The target is a DinB-like domain-containing protein from Paenibacillus.

Target sequence: MEEMIWRQLDFVRSQTLKLVRTIPEEKLTMIPAGFRNHMLWNLGHLALVLDKYAYSFTGRTPKLPAIYQELFANGTVPAEWSSESPALDEILKVLEDQPLQVKAELSGRLEEKIDPYTTSSGYRIETVGQLINFTTYHEGMHFSVLKLYNKIV

Starting nanobody, numbered sequentially along the chain: QVQLVESGGGPVEAGGSLRLSCAASGRTYLITIMAWFRQAPGKEREFLSVLRLSSGETSIADSVKGRFTMSRDPAKITVYLQMNGLKPEDTAVYYCAAGIFLGSLEYLTLEDFDDWGQGTQVTVSS

In silico complex, binder last:
């Protein structure tokens, strides 16, 4: 059911923001020993991935500035950044607003077909709704990374 | 951290009115909702109303609909509970709460609220 997908998207993002609220701001840019990114990178990455799945992969115009792709795409690392990162409060505002914006644009359209897309983990996705549903799994993975990083930095 | 300070409680005669205030301070950019609860002696904490800070959207418990109204001052992170037609059964400690919740307000639970005020006593005499 479409409503279940929207409730899950809202819940998952709410949990991410609640977690970030418990983390001292100075920890967000600490890179844990043995890792190559930090919590701030993971937050920007969450914003980027939802933007790509909701808009780019559904044939719509992306909403985020190009800097998000440059700094937060898979394979990027903070130590190699050549541009200044958006401020924490900007990234948090984007994260807060995204679920409502995505729902406003895609409500009633979740059964629309897309050009089939296979995730890096091998999951085949063929509809708008499957794209949005996958992002909640993806965000859960990064939520767990945030929890781990907070304990070890 | 977000700190919440309630004010405006006190004794009131049945049929009277009170206006409660809750001022939020600290890292208020990390909250999305503010709410009023109450707890009478020996009872569980009861939800009264919630307001989404970004839109001003409110939801009010059926038990107080028509008598209680929630509002905000957008210039300050301050919310109000206007309580009219007060009854002795409205006697309770009234709590302000804040949290992060992005979904429809009808799905709120107690766990969605991370910050709580100390409470302000409302005592309605007959």
């Amino acid at each position: 059911m479409e409503e279940m997908i929207w409730r899950q998207l809202d819940f998952v993002r709410s949990q991410t923001l609640k977690l970030v609220r418990t983390i001292p701001e100075e920890k967000l840019t600490m890179i844990p020993a043995g890792f190559r990114n930090h919590m701030l990178w993971n937050l920007g990455h969450l914003a980027l991935v939802l933007d790509k799945y909701a808009y780019s992969f559904t044939g719509r115009t992306p909403k985020l500035p190009a800097i998000y792709q440059e700094l937060f795409a898979n394979g990027t690392v903070p130590a190699e950044w050549s541009s200044e990162s958006p401020a924490l409060d900007e990234i948090l505002k984007v994260l807060e607003d995204q679920p409502l914006q995505v729902k406003a644009e895609l409500s009633g359209r979740l059964e629309e077909k897309i050009d089939p897309y296979t995730t890096s983990s091998g999951y085949r996705i063929e509809t708008v709704g499957q794209l949005i549903n996958f992002t909640t799994y993806h965000e859960g993975m990064h939520f767990s990374v945030l929890k781990l990083y907070n304990k070890i930095v | 951290q977000v700190q919440l300070v309630e004010s405006g409680g006190g004794p009131v005669e049945a049929g009277g009115s009170l206006r409660l205030s809750c001022a939020a301070s600290g890292r208020t950019y990390l909250i999305t909702i503010m709410a009023w609860f109450r707890q009478a002696p020996g009872k569980e904490r009861e939800f009264l109303s919630v307001l989404r800070l970004s839109s001003g959207e409110t939801s009010i418990a059926d038990s107080v609909k028509g008598r209680f109204t929630m509002s905000r001052d957008p210039a300050k992170i301050t919310v109000y509970l206007q309580m009219n037609g007060l009854k002795p059964e409205d006697t309770a400690v009234y709590y302000c709460a804040a949290g992060i919740f992005l979904g429809s307000l009808e799905y709120l639970t107690l766990e969605d609220f991370d910050d709580w005020g100390q409470g302000t006593q409302v005592t309605v005499s007959s």

All structures and outcomes here come from computed predictions, with nothing measured at the bench.

Round 1 tries Ile31→Thr + Leu102→Gln + Asp114→Pro in the binder. Ile31, in CDR1, grazes target Arg21. In CDR3, Leu102 rests against target Arg13, Ser14 and Pro99, with a backbone hydrogen bond to Ser14, while Asp114 forms salt bridges with target Lys18 and Arg21. The variant ranks far lower than the start and is dropped. It cannot be placed reliably on the target. A polar glutamine may spoil the leucine's packing, or proline may distort the loop, but the three effects cannot be separated.

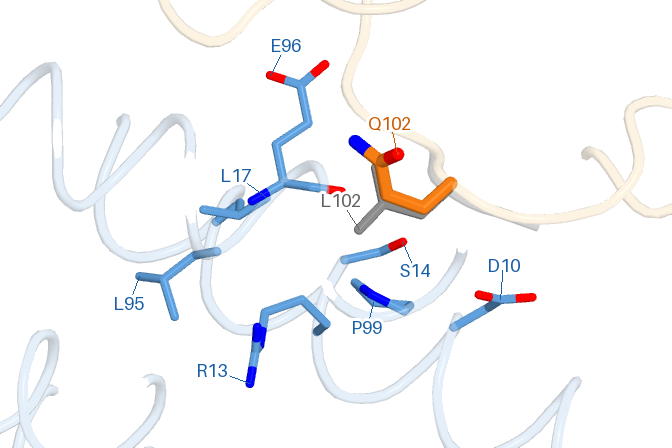
Leu102→Gln laid onto the earlier pose, with the old side chain gray, the new one orange and target residues, including Arg13, Ser14 and Pro99, blue. Each close-up shows one of several predicted models, with close polar atoms joined by dashes; the text follows the consensus of the predictions, so the two can differ.

Round 2 combines Thr32→Ile + Glu111→Leu + Asp112→Thr. Thr32, in CDR1, lies against target Glu96. In CDR3, Glu111 brushes target Lys18, and Asp112 makes a backbone hydrogen bond to the same lysine. Predicted binding is weaker, so the starting design stays. The new pose is uncertain, though removing two acids near a lysine could plausibly cost some attraction.

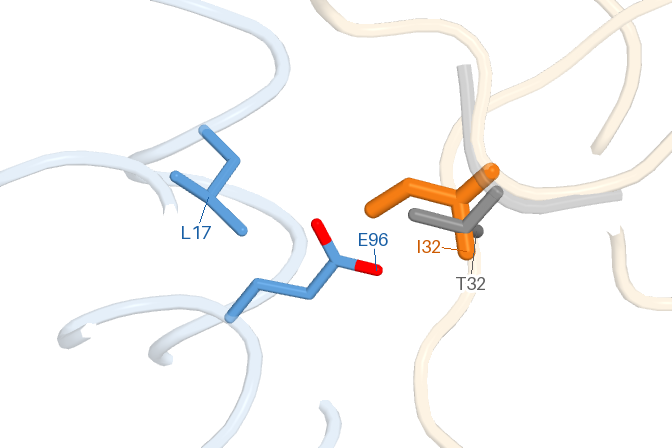
Thr32→Ile with target Leu17 and Glu96.

Round 3 makes a single CDR3 swap, Gly103→His, where the glycine only just reaches target Asp10. The design ranks much lower and is discarded. No dependable pose emerges. There may be too little room for a side chain, or the loop may need a backbone shape that glycine adopts most easily.

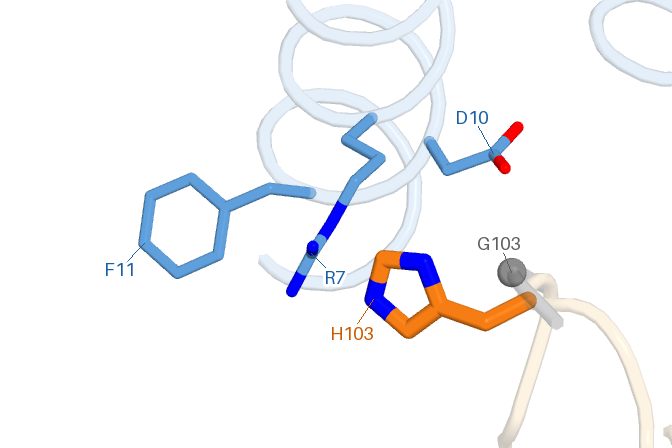
Gly103→His with target Arg7, Asp10 and Phe11.

Round 4 reverses a charge with Glu106→Arg, at a CDR3 position that has no consistent contact with the target. The ranking hardly moves, and the swap is not kept. The arginine forms a salt bridge with target Glu3, and binder Leu30 gains contact with target Leu92. The new ion pair may only just repay the cost of displacing water and restraining a flexible side chain.

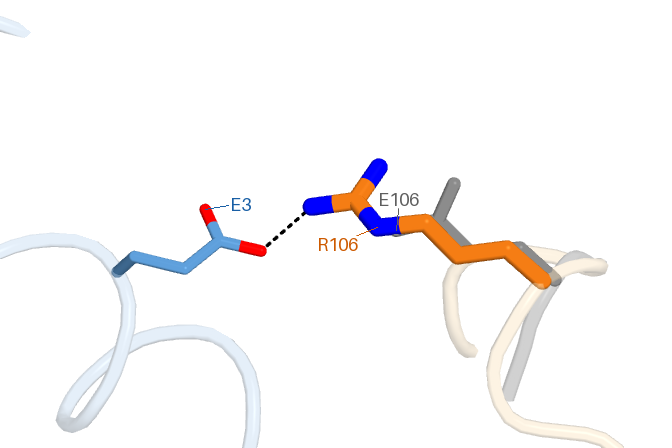
Glu106→Arg with target Glu3.

Round 5 tests Ile100→Phe + Gly103→Leu + Asp114→Arg, all in CDR3. Ile100 sits against target Leu17, Lys18 and Arg21, with a backbone hydrogen bond to Lys18. Gly103 lies near target Asp10, and Asp114 pairs with target Lys18 and Arg21. Predicted binding is far weaker, and the start remains the best design so far. Without a trustworthy pose, the cause is open: the larger residues at 100 and 103 may crowd the interface, and arginine at 114 would face two positive charges.

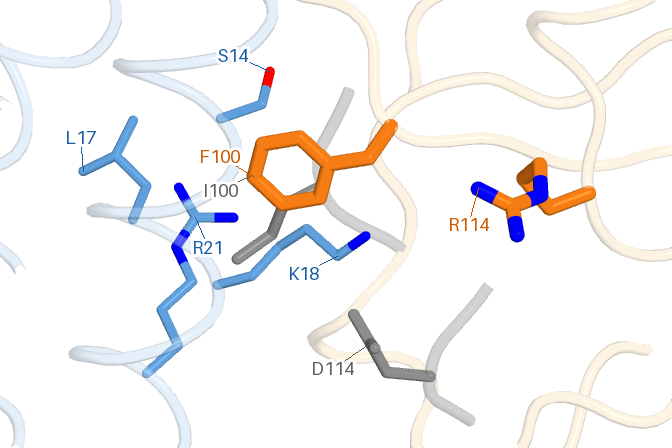
Ile100→Phe and Asp114→Arg with target Ser14, Leu17, Lys18 and Arg21.

In round 6, Tyr107→Arg replaces a CDR3 ring that leans on target Arg7. This variant ranks lower and is set aside. Its placement is unresolved, but an aromatic ring can lie favorably against arginine's flat, charged end, whereas another arginine is likely to be repelled.

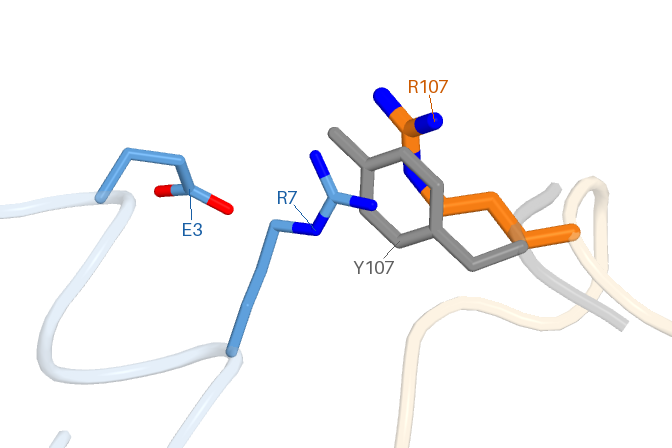
Tyr107→Arg with target Glu3 and Arg7.

Round 7 changes the same contact with target Arg7 through Tyr107→Ile. The ranking falls sharply, so tyrosine stays. Again the model settles on no reliable pose. Since neither a positive nor a branched hydrophobic side chain substitutes well, the ring's reach and flat face probably matter.

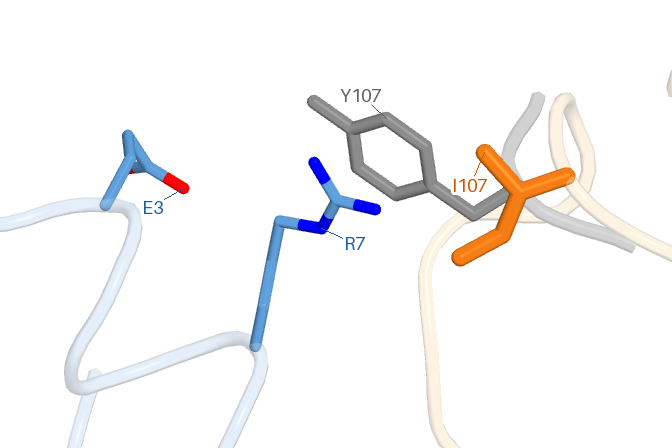
Tyr107→Ile with target Glu3 and Arg7.

Round 8 tries Asp114→Phe, replacing the acid that forms salt bridges with target Lys18 and Arg21. Predicted binding is far stronger, and this becomes the best design so far. Phe114 lies against those same two residues. Elsewhere, binder Gln1 gains a hydrogen bond to target Arg21, binder Tyr29 meets target Asp89, and binder Leu102 reaches target Leu17. The backbone hydrogen bonds from binder Ile100 and Asp112 to target Lys18 disappear. Lysine and arginine carry their charges on long hydrocarbon stems, and a ring covering them may be worth more than salt bridges that compete with water.

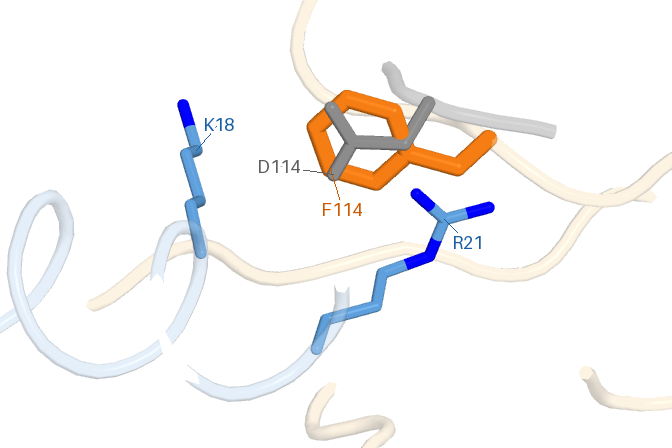
Asp114→Phe with target Lys18 and Arg21.

Round 9 exchanges that ring on target Lys18 and Arg21 for a branched side chain, Phe114→Ile. The result ranks lower, and phenylalanine is retained. Isoleucine makes only glancing contact with the pair, although binder Leu30 gains a backbone hydrogen bond to target Arg21 and contact with target Leu92. Hydrophobicity alone seems insufficient here: the ring offers more surface and can attract nearby positive charges.

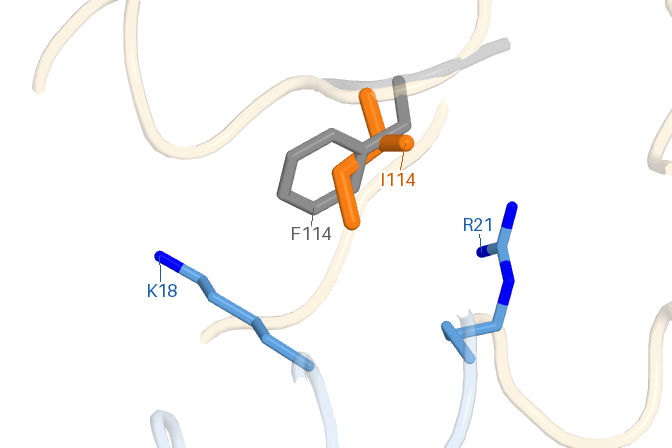
Phe114→Ile with target Lys18 and Arg21.

Round 10 introduces Leu105→Phe, at a CDR3 position with no lasting target contact. The design ranks higher, so Phe105 is carried forward with Phe114. The new ring makes no regular contact either, and the hydrogen bond from binder Gln1 to target Arg21 is lost. The contacts do not explain this gain.

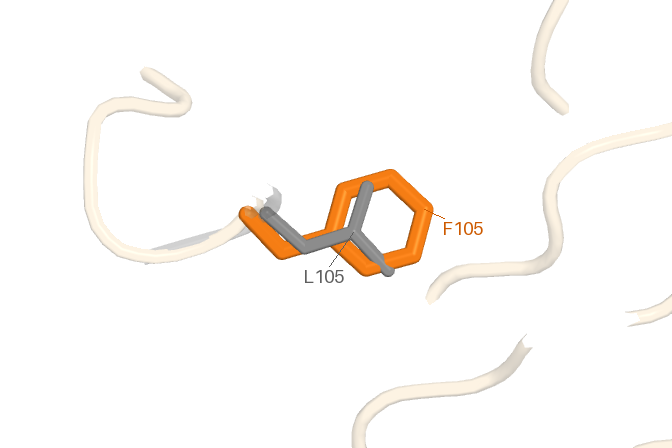
Leu105→Phe, with no target residue near enough to draw.

Round 11 applies Tyr29→Asn + Ile100→Lys + Gly103→Val. Tyr29, in CDR1, hydrogen-bonds to target Glu25 and rests on target Asp89 and Leu92. Ile100 covers target Leu17, Lys18 and Arg21, while Gly103 skims target Asp10. Predicted binding weakens greatly, and all three swaps are dropped. The new contacts cannot be read with confidence. Possible causes include losing the tyrosine ring, placing a lysine beside positive target residues, and once more giving position 103 a side chain.

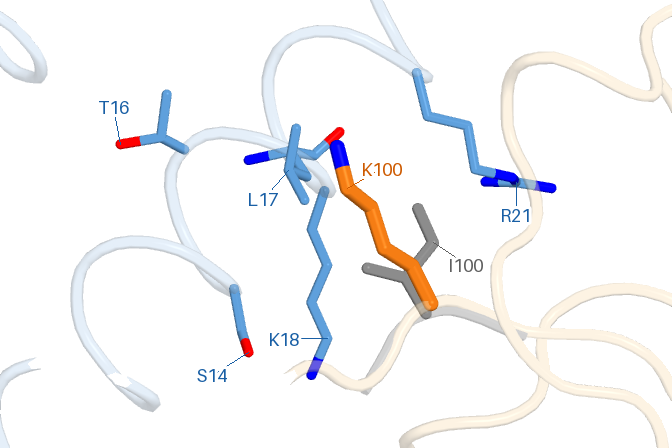
Ile100→Lys laid onto the earlier pose, with target residues including Leu17, Lys18 and Arg21.

Round 12 makes the swap Thr32→Glu, where threonine touches target Glu96. It ranks far below the best design so far and is rejected. The pose is indeterminate, but repulsion between the two glutamates is a likely cause, perhaps compounded by the longer side chain.

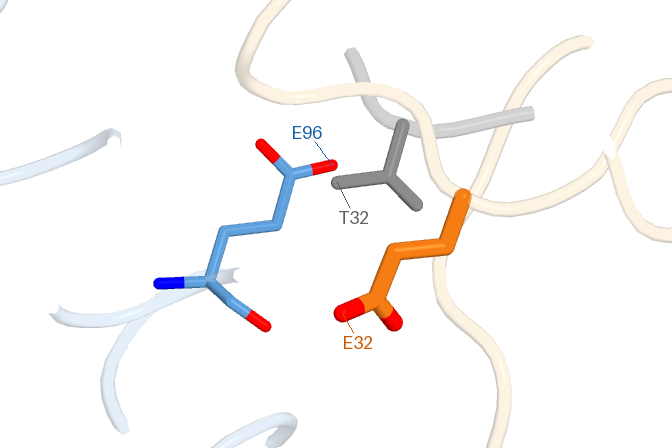
Thr32→Glu with target Glu96.

Round 13 brings together Phe101→His + Glu106→Arg + Glu111→Asp in CDR3. Phe101 lightly touches target Ser14, Glu106 has no regular partner, and Glu111 grazes target Lys18. Predicted binding is stronger, and all three swaps join the best design so far. His101 and Asp111 keep the same faint contacts, while Arg106 this time finds no steady partner on the target, so the contacts leave the gain unexplained. Glu106→Arg alone made little difference in round 4, but that was in an earlier design, and no single swap can be credited.

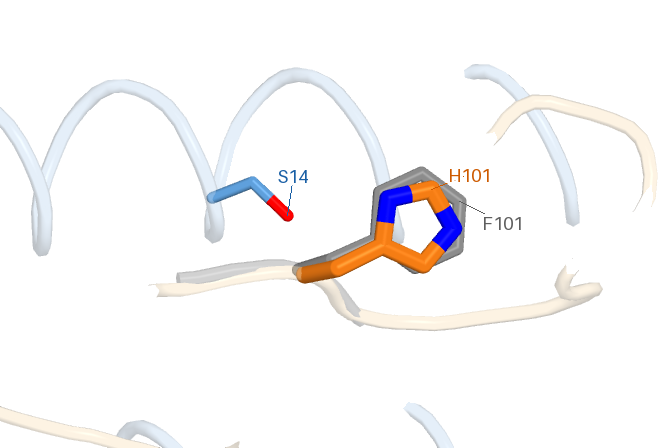
Phe101→His with target Ser14.

Round 14 tests Ser104→Asp, at a CDR3 serine that does not consistently meet the target. The ranking is essentially unchanged, and serine stays. Aspartate is no more engaged with the target, which probably explains why the added charge is tolerated.

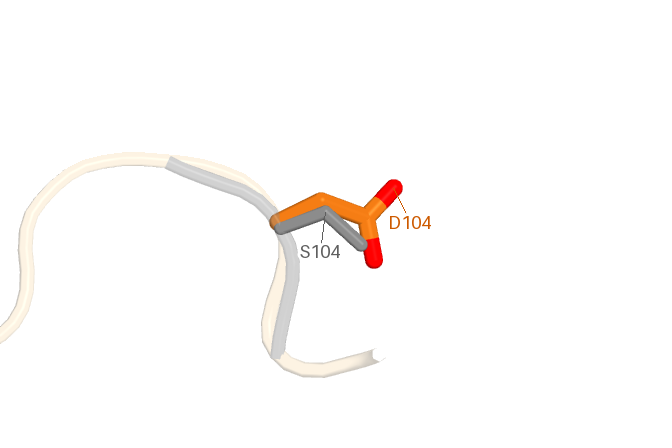
Ser104→Asp, with no target residue within drawing distance.

Round 15 tries Leu102→Val. The leucine now nestles among target Asp10, Arg13, Ser14 and Leu17, with its backbone hydrogen bond to Ser14. Predicted binding is about the same, and leucine is kept. Valine preserves the hydrogen bond and most of the packing, trading target Leu17 for Pro99. This site apparently accepts either aliphatic shape.

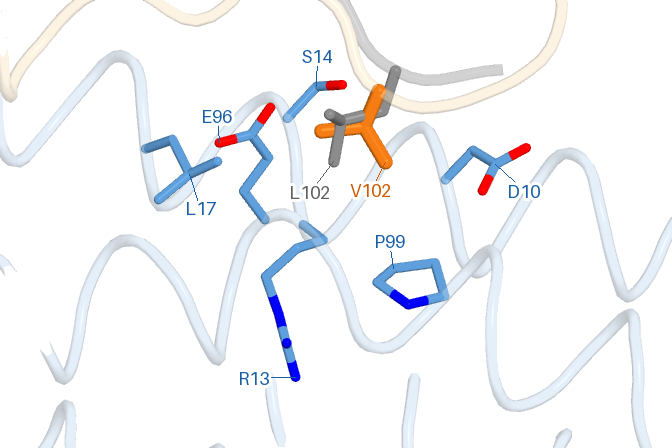
Leu102→Val with target residues including Asp10, Arg13, Ser14, Leu17 and Pro99.

Round 16 makes the swap Leu102→Glu at the same site among target Asp10, Arg13, Ser14 and Leu17. The variant ranks far lower and is dropped. It has no well-defined pose. Even with target Arg13 nearby, partly burying a negative charge beside target Asp10 is probably costly, in keeping with the tolerance for nonpolar valine.

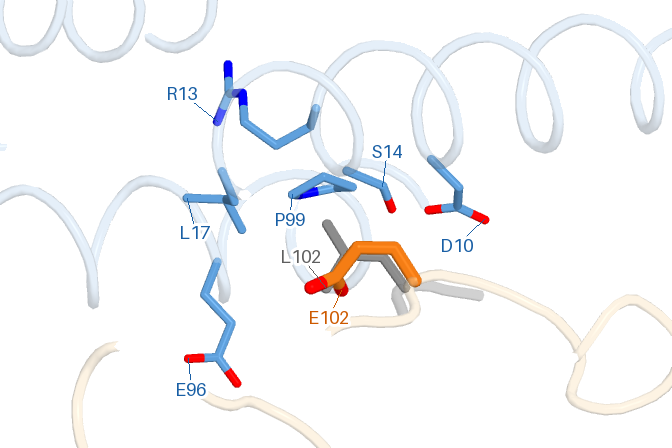
Leu102→Glu laid onto the earlier pose, with target residues including Asp10, Arg13, Ser14 and Leu17.

The best design overall comes from round 13 and carries Phe101→His + Leu105→Phe + Glu106→Arg + Glu111→Asp + Asp114→Phe. It ranks far higher than the start, and its interface is predicted with confidence.

Final sequence: QVQLVESGGGPVEAGGSLRLSCAASGRTYLITIMAWFRQAPGKEREFLSVLRLSSGETSIADSVKGRFTMSRDPAKITVYLQMNGLKPEDTAVYYCAAGIHLGSFRYLTLDDFFDWGQGTQVTVSS

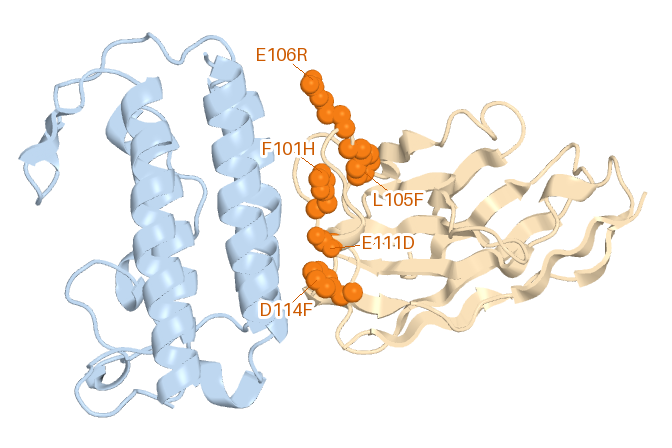
The whole final complex, with the target pale blue, the binder pale orange and the side chains that differ from the start as orange spheres.

Against this target, the predictions favor a CDR3 that lays nonpolar and aromatic side chains across a charged helical surface. The clearest preference is at binder position 114, where phenylalanine on target Lys18 and Arg21 outranks both aspartate and isoleucine. Binder position 102 suits leucine or valine, with a backbone hydrogen bond to target Ser14, and position 107 favors tyrosine against target Arg7. Binder Ile100 covers target Leu17, Lys18 and Arg21, and binder Asp112 forms a salt bridge with that lysine, although neither was changed alone.

CDR1 supplies the rest of the modelled interface. Its Arg27 pairs with target Glu25, and its Tyr29 hydrogen-bonds to that glutamate while resting on target Leu88, Asp89 and Leu92. Its Leu30 meets target Arg21, and its small, neutral Thr32 sits against target Glu96.

The predictions also favor keeping binder Phe105 and the trio of His101, Arg106 and Asp111, for reasons the contacts do not reveal. They argue against an acid at binder position 32 or 102, against trading the ring at 107 for arginine or isoleucine, and against a bulky replacement for Gly103.